Binder variants against copper resistance protein NlpE

The target is copper resistance protein NlpE from Mesonia.

Target sequence: MKIKILGSILVLFNLLSCNPTSIDYVGVYEGKLPCDGCDEVETKLTLKEDEAYMLYEIYKSSNGNEIKRITGNFEWTDTQDVLVIQQVEALPIYFKIEENRVIQLDPQGKSYSNEQDYILTKIEE

Starting minibinder sequence: NEKRRAILEVGGIRYDIEVERVERDGETVYDVTITVTDKNGNKKEYPGILPDPPKDPDDYDAVIEEIIN

Structure prediction before any mutation:
Amino acid sequence: MKIKILGSILVLFNLLSCNPTSIDYVGVYEGKLPCDGCDEVETKLTLKEDEAYMLYEIYKSSNGNEIKRITGNFEWTDTQDVLVIQQVEALPIYFKIEENRVIQLDPQGKSYSNEQDYILTKIEE
Amino acid sequence: NEKRRAILEVGGIRYDIEVERVERDGETVYDVTITVTDKNGNKKEYPGILPDPPKDPDDYDAVIEEIIN
């Protein structure tokens, strides 16, 4: 009786502590991403060991720039090497982690058809 | 009137910052409105005026960076 209960608890505990990536993702990533309704988004993503992030975006437009800075903790998704940033009153932001780069996915976590336009490159800082 | 916007999110709280440059009594002033949204979607609006606007009237980025600071 007691052994069956302990075995179930141990299985649940192990699932909660899974680390879904072996890639060294810690660092700063930069790129210029497409924008609906502006010229481009100058993007800087900082990822840290404790799953903290900072996302800094400059929406470039001839009518003036809009600045967005968000910080918090990202979450790993069920898709290998994909993380999500949840926002207040905005769609989630998905990134696929690769060696020395990240790729922004659409708000459903799917690749864009022009995937090469959504790359942020890891920089040396 | 010219407007600029910025968005700040920290600790699950969203700050929507709007800066409008207006002429008032022969002076250029910057009207600042900050809307704070909590994680439940409740909003509070805080109007104000930037007391020491930058000397360059096209320097909205400096104004935004000072507010976001």

Every structure and every shift in binding described here comes from computer modelling of the interface, and none has been measured.

1. In the binder's first strand, Ala6 rests on target Ile67 and Leu8 on target Arg69, while Ile7 pairs its backbone with both and lies against target Lys68. Is p.Ala6Leu + p.Ile7Asp + p.Leu8Glu a binding upgrade over the starting design, our first reference? Prediction: No, it's a steep downgrade. The model finds no reliable way to seat this variant. The added bulk and charge may disrupt strand pairing, but no single change can be blamed.

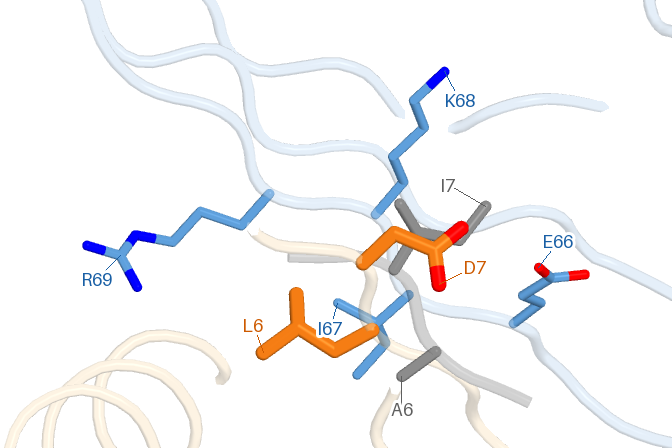
Binder changes p.Ala6Leu + p.Ile7Asp beside target Glu66, Ile67, Lys68 and Arg69, with old side chains gray, new ones orange and target residues blue. These views use one predicted model apiece and draw its polar contacts as dashes; only those that persist from model to model count as bonds in the text.

2. Pro57, in the binder's helix, has no lasting contact with the target. If the reference acquires p.Pro57Ala, which way does binding move? Prediction: Probably nowhere; it stays about flat. Alanine makes no consistent contact either, which likely explains the indifference. The reference keeps its proline.

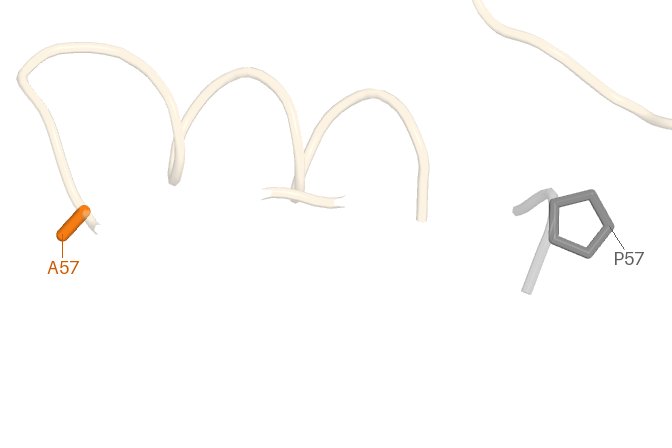
The site of p.Pro57Ala, with the old binder overlaid on the new pose.

3. Binder Asp61, also in the helix, only grazes target Asn65 and Ile67. What is the expected affinity change for p.Asp61Glu? Prediction: An increase, and this variant becomes the reference. Glu61 forms a salt bridge with target Arg69, probably because an extra methylene brings its carboxylate within reach. Binder Pro57 also settles against target Tyr56, while binder Leu8 eases away from Arg69.

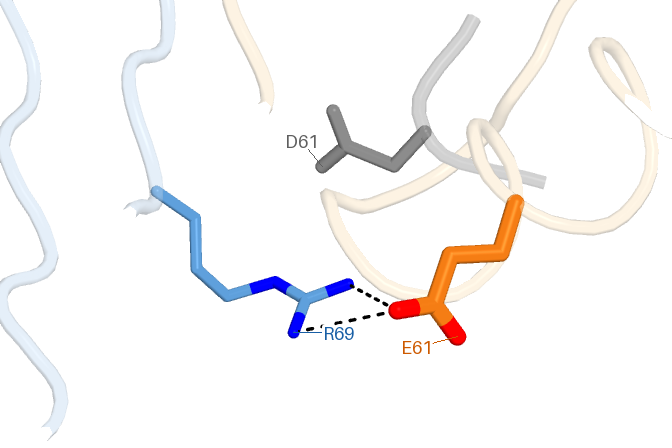
The p.Asp61Glu change beside target Arg69, with the old binder overlaid on the new pose.

4. Binder Glu9, in the first strand, pairs its backbone with target Arg69 and Thr71, nestles against Ile70, Gln87 and Val88, and hydrogen-bonds to the Val88 backbone. Is p.Glu9Trp an upgrade for binding? Prediction: No, it's a severe downgrade. No convincing bound arrangement emerges. The indole ring probably fits poorly here, and it cannot accept a hydrogen bond as a carboxylate does.

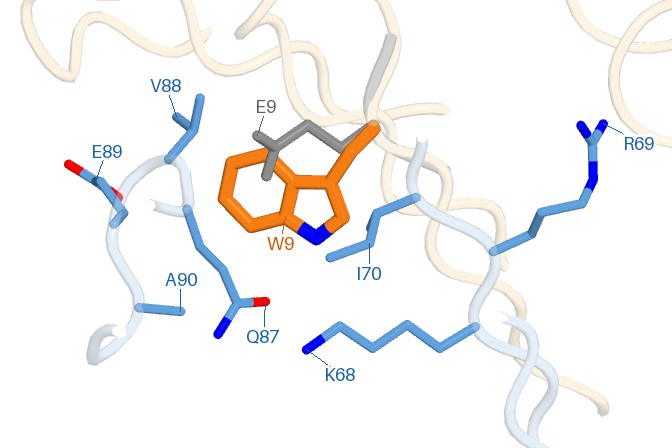
The p.Glu9Trp variant placed on the earlier pose, near target Arg69, Ile70, Gln87 and Val88.

5. Suppose the reference instead acquires p.Glu9Gln, removing the charge from the side chain that reaches target Val88. Where does binding go? Prediction: Most likely it stays level, so Glu9 remains. Gln9 preserves the contacts of glutamate and adds a hydrogen bond to the backbone of target Gln86. Shape and hydrogen bonding thus seem to matter more here than charge.

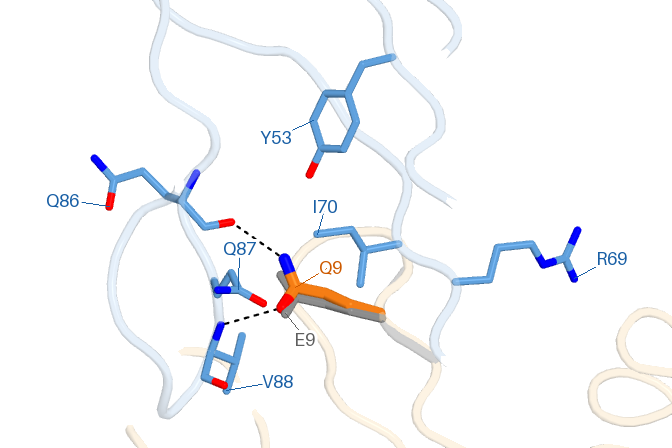
The p.Glu9Gln change among target Arg69, Ile70, Gln86, Gln87 and Val88.

6. Binder Ala6 sets its methyl group against target Ile67. What affinity change should we expect from p.Ala6Gln? Prediction: A large decrease. Gln6 still meets Ile67, binder Arg5 gains a salt bridge with target Glu66, and binder Leu8 returns to target Arg69. These contacts do not explain the loss, though a long polar side chain may be ill suited to this hydrophobic spot.

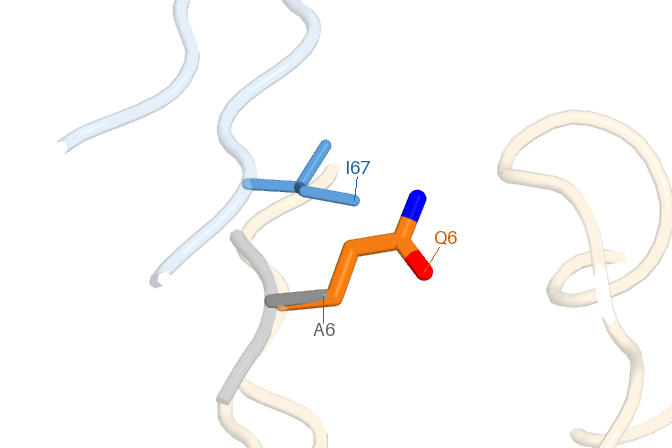
The p.Ala6Gln change next to target Ile67.

7. In the current reference, binder Pro57 lies against target Tyr56, Ile67 and Arg69. Is p.Pro57Arg a binding upgrade? Prediction: No, it's a major downgrade. Of those partners Arg57 keeps only Arg69, placing positive charge beside positive charge. Repulsion and lost packing probably outweigh a new salt bridge between binder Arg5 and target Glu66.

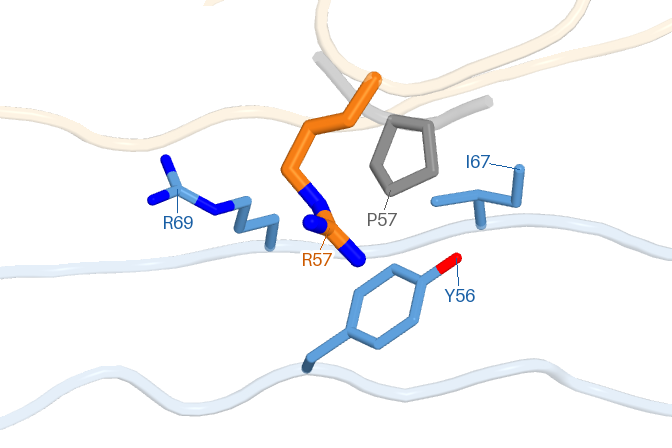
The p.Pro57Arg change with target Tyr56, Ile67 and Arg69.

8. Binder Glu9 combines a hydrogen bond to target Val88 with packing against Ile70, Gln87 and Val88. If the reference takes on p.Glu9Leu, which direction does binding move? Prediction: Sharply downward, most likely. The binder can no longer be placed with confidence. Since leucine is modest in size and glutamine is tolerated, the missing polar tip is a plausible cause.

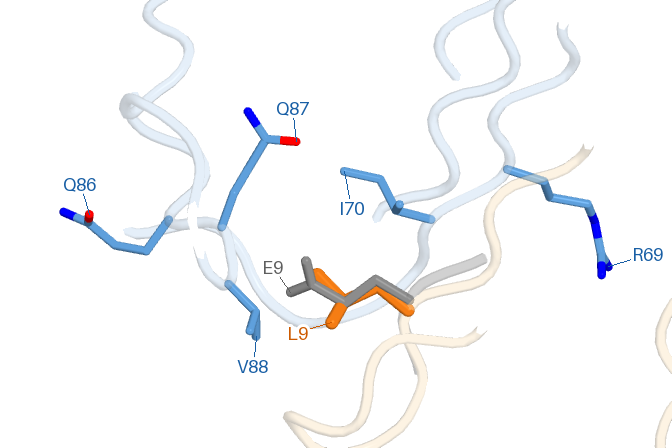
The p.Glu9Leu change among target Arg69, Ile70, Gln86, Gln87 and Val88.

9. Binder Ile7 pairs with the target strand and leans on its Lys68, while binder Leu8 and Val10 just brush target Arg69 and Thr71, respectively. What is the expected affinity change for p.Ile7Tyr + p.Leu8Glu + p.Val10Thr? Prediction: A large decrease. Tyr7 adds packing against target Ile70, Glu8 makes a salt bridge and a backbone hydrogen bond with Arg69, and Thr10 hydrogen-bonds to Thr71. However, binder Glu9 loses its backbone bond to Arg69, and binder Thr37 leaves target Glu89. The new contacts may come at the price of distorted strand pairing.

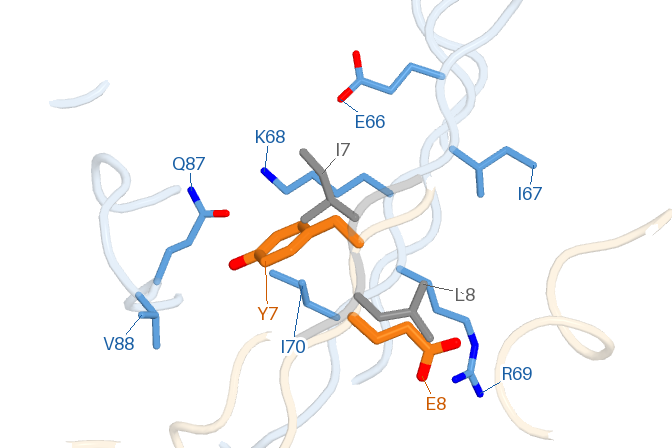
The changes p.Ile7Tyr + p.Leu8Glu along target Glu66 to Ile70, with Gln87 and Val88.

10. Binder Arg4 and Ile13 have only glancing contact with target Asn65 and Val88, respectively, whereas Pro57 sits on target Tyr56, Ile67 and Arg69. Is p.Arg4Thr + p.Ile13Asp + p.Pro57Trp an upgrade for binding? Prediction: No, it's a big downgrade. Thr4 has no stable partner, Asp13 stays marginal, and Trp57 keeps proline's partners while adding target Lys68. The contacts leave the loss unexplained. Bulk at position 57 could contribute, as could aspartate's low preference for strands.

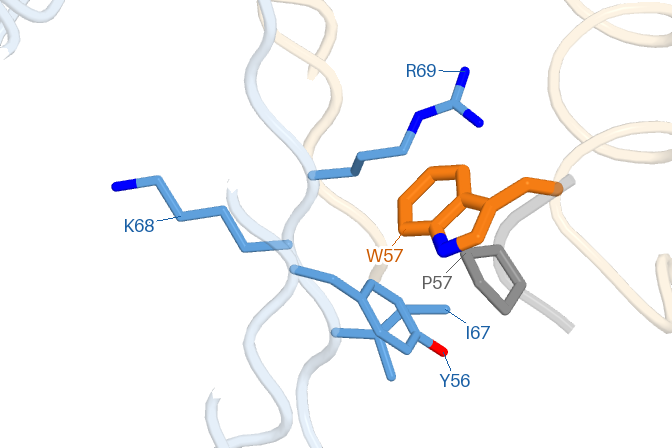
The p.Pro57Trp change with target Tyr56, Ile67, Lys68 and Arg69.

11. Binder Leu8 hardly reaches target Arg69. Which way does binding move if the reference acquires p.Leu8Ala? Prediction: Far downward, most likely. Ala8 skims target Arg69 and Ile70, and binder Pro57 loses its hold on target Tyr56. That remote effect suggests that leucine helps position the binder's helix, so a residue with little direct contact may still matter.

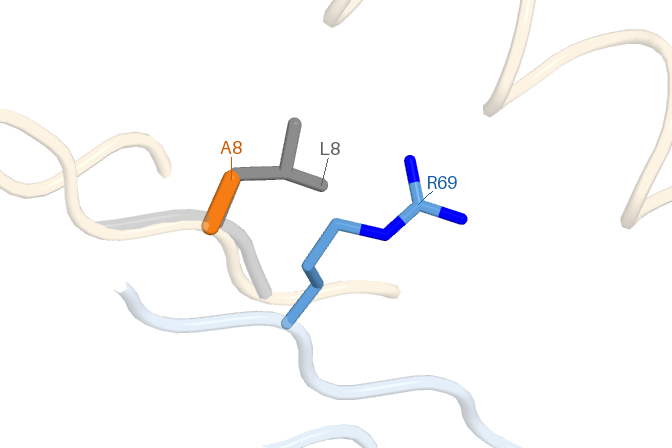
The p.Leu8Ala change beside target Arg69.

12. Binder Val10, in the first strand, makes only faint contact with target Thr71. What affinity change is expected from p.Val10Thr alone? Prediction: An increase, giving a new reference. Threonine retains valine's branched, strand-friendly shape and hydrogen-bonds to Thr71, the likely source of the gain. The same change appears in variant 9, where its companions apparently mask the benefit.

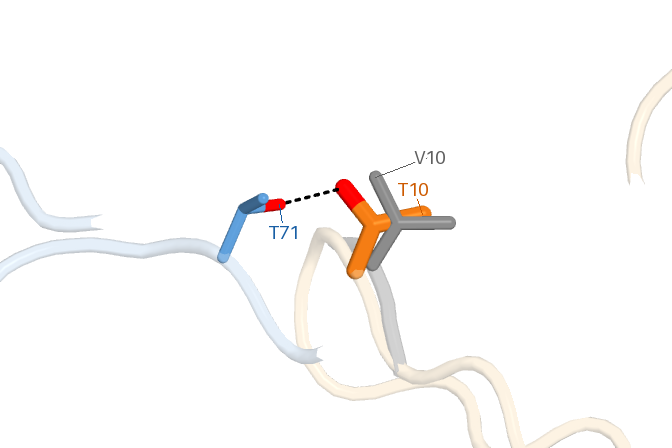
The p.Val10Thr change beside target Thr71.

13. Binder Glu9 and Arg14, the latter in the second strand, both press against target Val88 and hydrogen-bond to its backbone. Binder loop residue Asp56 grazes target Ile67. Is p.Glu9Gln + p.Arg14Trp + p.Asp56Val a binding upgrade? Prediction: No, it's a heavy downgrade. The model yields no trustworthy complex. Gln9 alone is tolerated in variant 5, so suspicion falls on the loss of Arg14, although this combination cannot isolate it.

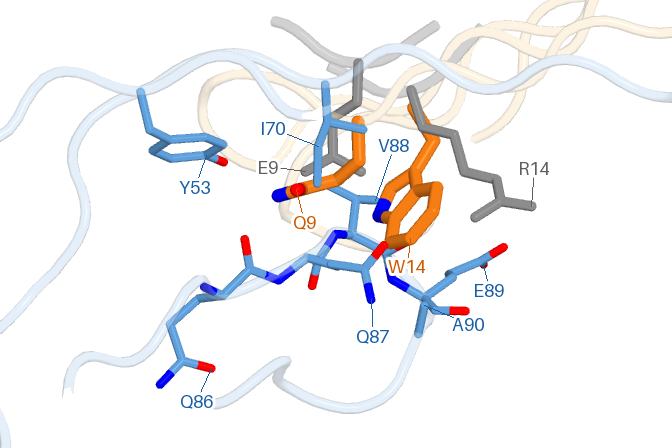
The changes p.Glu9Gln + p.Arg14Trp placed on the earlier pose, near target Ile70, Gln87, Val88 and Glu89.

14. Binder Arg5 lies against target Glu66, Pro57 rests on target Tyr56, Ile67 and Arg69, and binder Asp58 forms a salt bridge with that arginine. If the reference acquires p.Arg5Phe + p.Pro57Ala + p.Asp58Glu, where does binding head? Prediction: Upward, most likely, and all three changes enter the reference. Phe5 keeps the Glu66 packing and adds a backbone hydrogen bond to it, while Ala57 retains Tyr56 and Arg69. Glu58 gives up the salt bridge, but binder Glu61 now packs against Arg69. A better fit of strand or helix may be responsible, though no single change can take the credit.

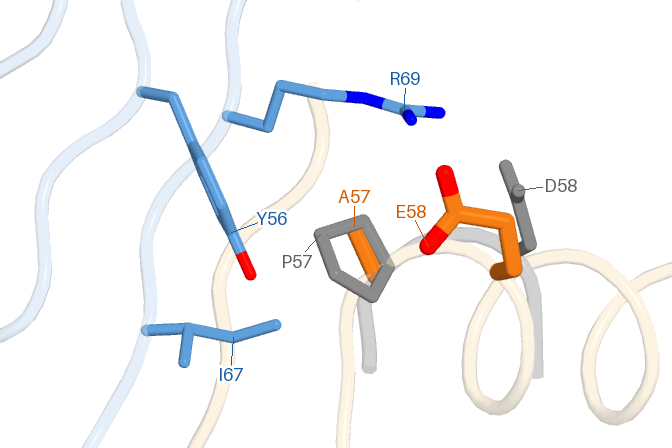
The changes p.Pro57Ala + p.Asp58Glu with target Tyr56, Ile67 and Arg69.

15. Binder Phe5 holds target Glu66, while in the binder's loops Gly12 skirts target Val88 and Asp56 brushes target Tyr56 and Ile67. What is the expected affinity change for p.Phe5Lys + p.Gly12Trp + p.Asp56Phe? Prediction: A decrease. Lys5 touches Glu66 without the hydrogen bond, Trp12 meets target Gln86, and Phe56 finds no regular partner. Binder Leu8 regains target Arg69, but binder Arg14 now lies near the like charge of target Lys68. That repulsion and the missing bond may both contribute.

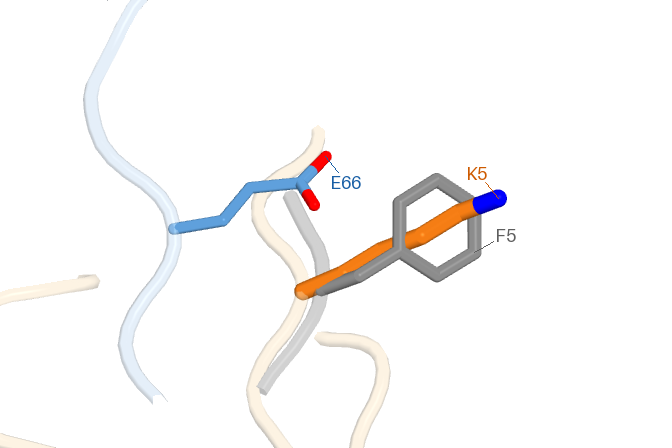
The p.Phe5Lys change beside target Glu66.

16. Gly41, in the binder's fourth strand, is barely within reach of target Glu89. Is p.Gly41Asn an upgrade for binding? Prediction: No, it's a sideways move, and the reference stands. Asn41 is just as peripheral. Binder Thr37 slips off Glu89 and the like-charged binder Asp16 comes close to it, apparently at little net cost.

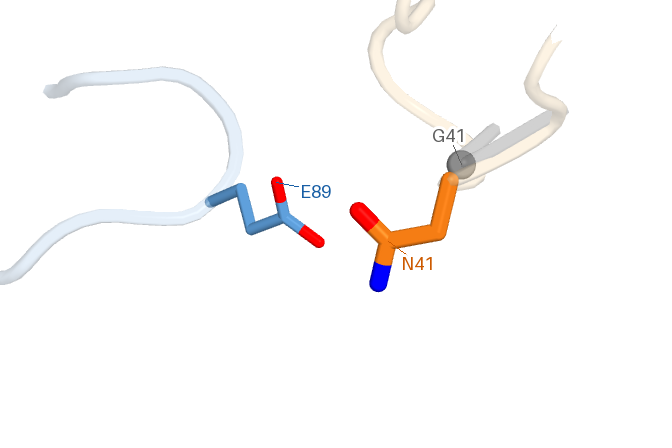
The p.Gly41Asn change beside target Glu89.

17. Binder Arg14 lies along target Val88 and hydrogen-bonds to its backbone. If the reference acquires p.Arg14Phe, which way does binding move? Prediction: Steeply downward, most likely. No dependable binding mode remains. Phenylalanine offers a packing surface but its side chain cannot donate that hydrogen bond, which suggests that arginine's reach and polar end matter here.

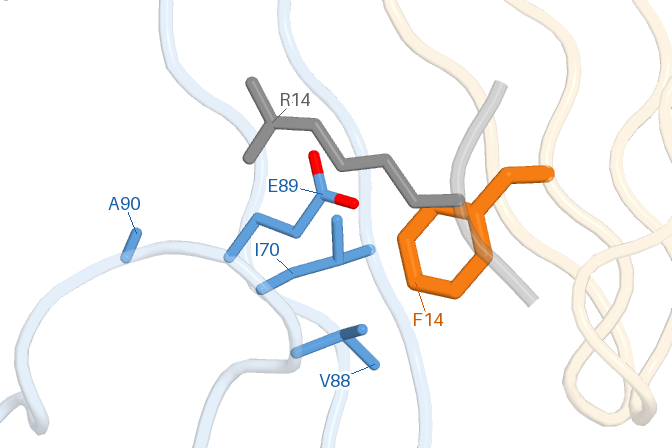
The p.Arg14Phe change near target Ile70, Val88, Glu89 and Ala90.

The best design overall is variant 14, predicted to bind far better than the start. It carries p.Arg5Phe + p.Val10Thr + p.Pro57Ala + p.Asp58Glu + p.Asp61Glu.

Final sequence: NEKRFAILETGGIRYDIEVERVERDGETVYDVTITVTDKNGNKKEYPGILPDPPKDAEDYEAVIEEIIN

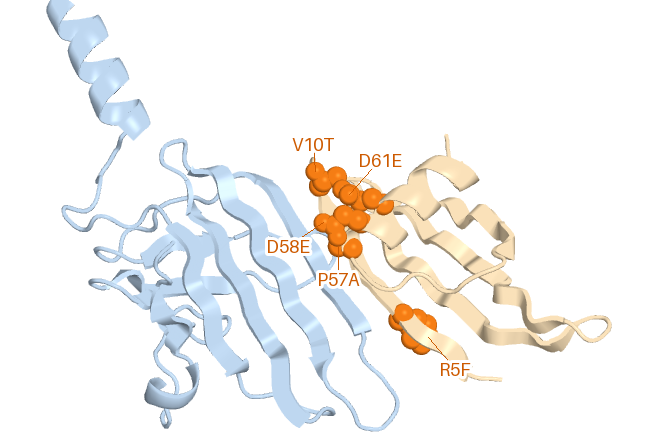
The whole final complex, with the target pale blue, the binder pale orange and side chains that differ from the start as orange spheres.

The predictions favor a binder whose first strand pairs with the target strand from Ile67 to Thr71, through the backbones of binder Ile7 and Glu9. Along that binder strand they prefer a small alanine at 6, leucine at 8, a long hydrogen-bonding glutamate or glutamine at 9, and threonine at 10 to meet target Thr71. The target loop at Val88 and Glu89 is held by binder Glu9, Arg14 and Thr37, with a salt bridge from binder Lys43. In the binder's helix, the predictions favor glutamate at 61 to reach target Arg69 and a compact proline or alanine at 57 against target Tyr56. Binder Phe5 and Glu58 are supported only as part of a group.

The predictions argue against hydrophobic replacements at binder positions 9 and 14, glutamine at 6, trimming Leu8 to alanine, and positive charge beside target Arg69. Extra contacts alone do not ensure better modelled binding, particularly when the existing backbone pairing is disturbed.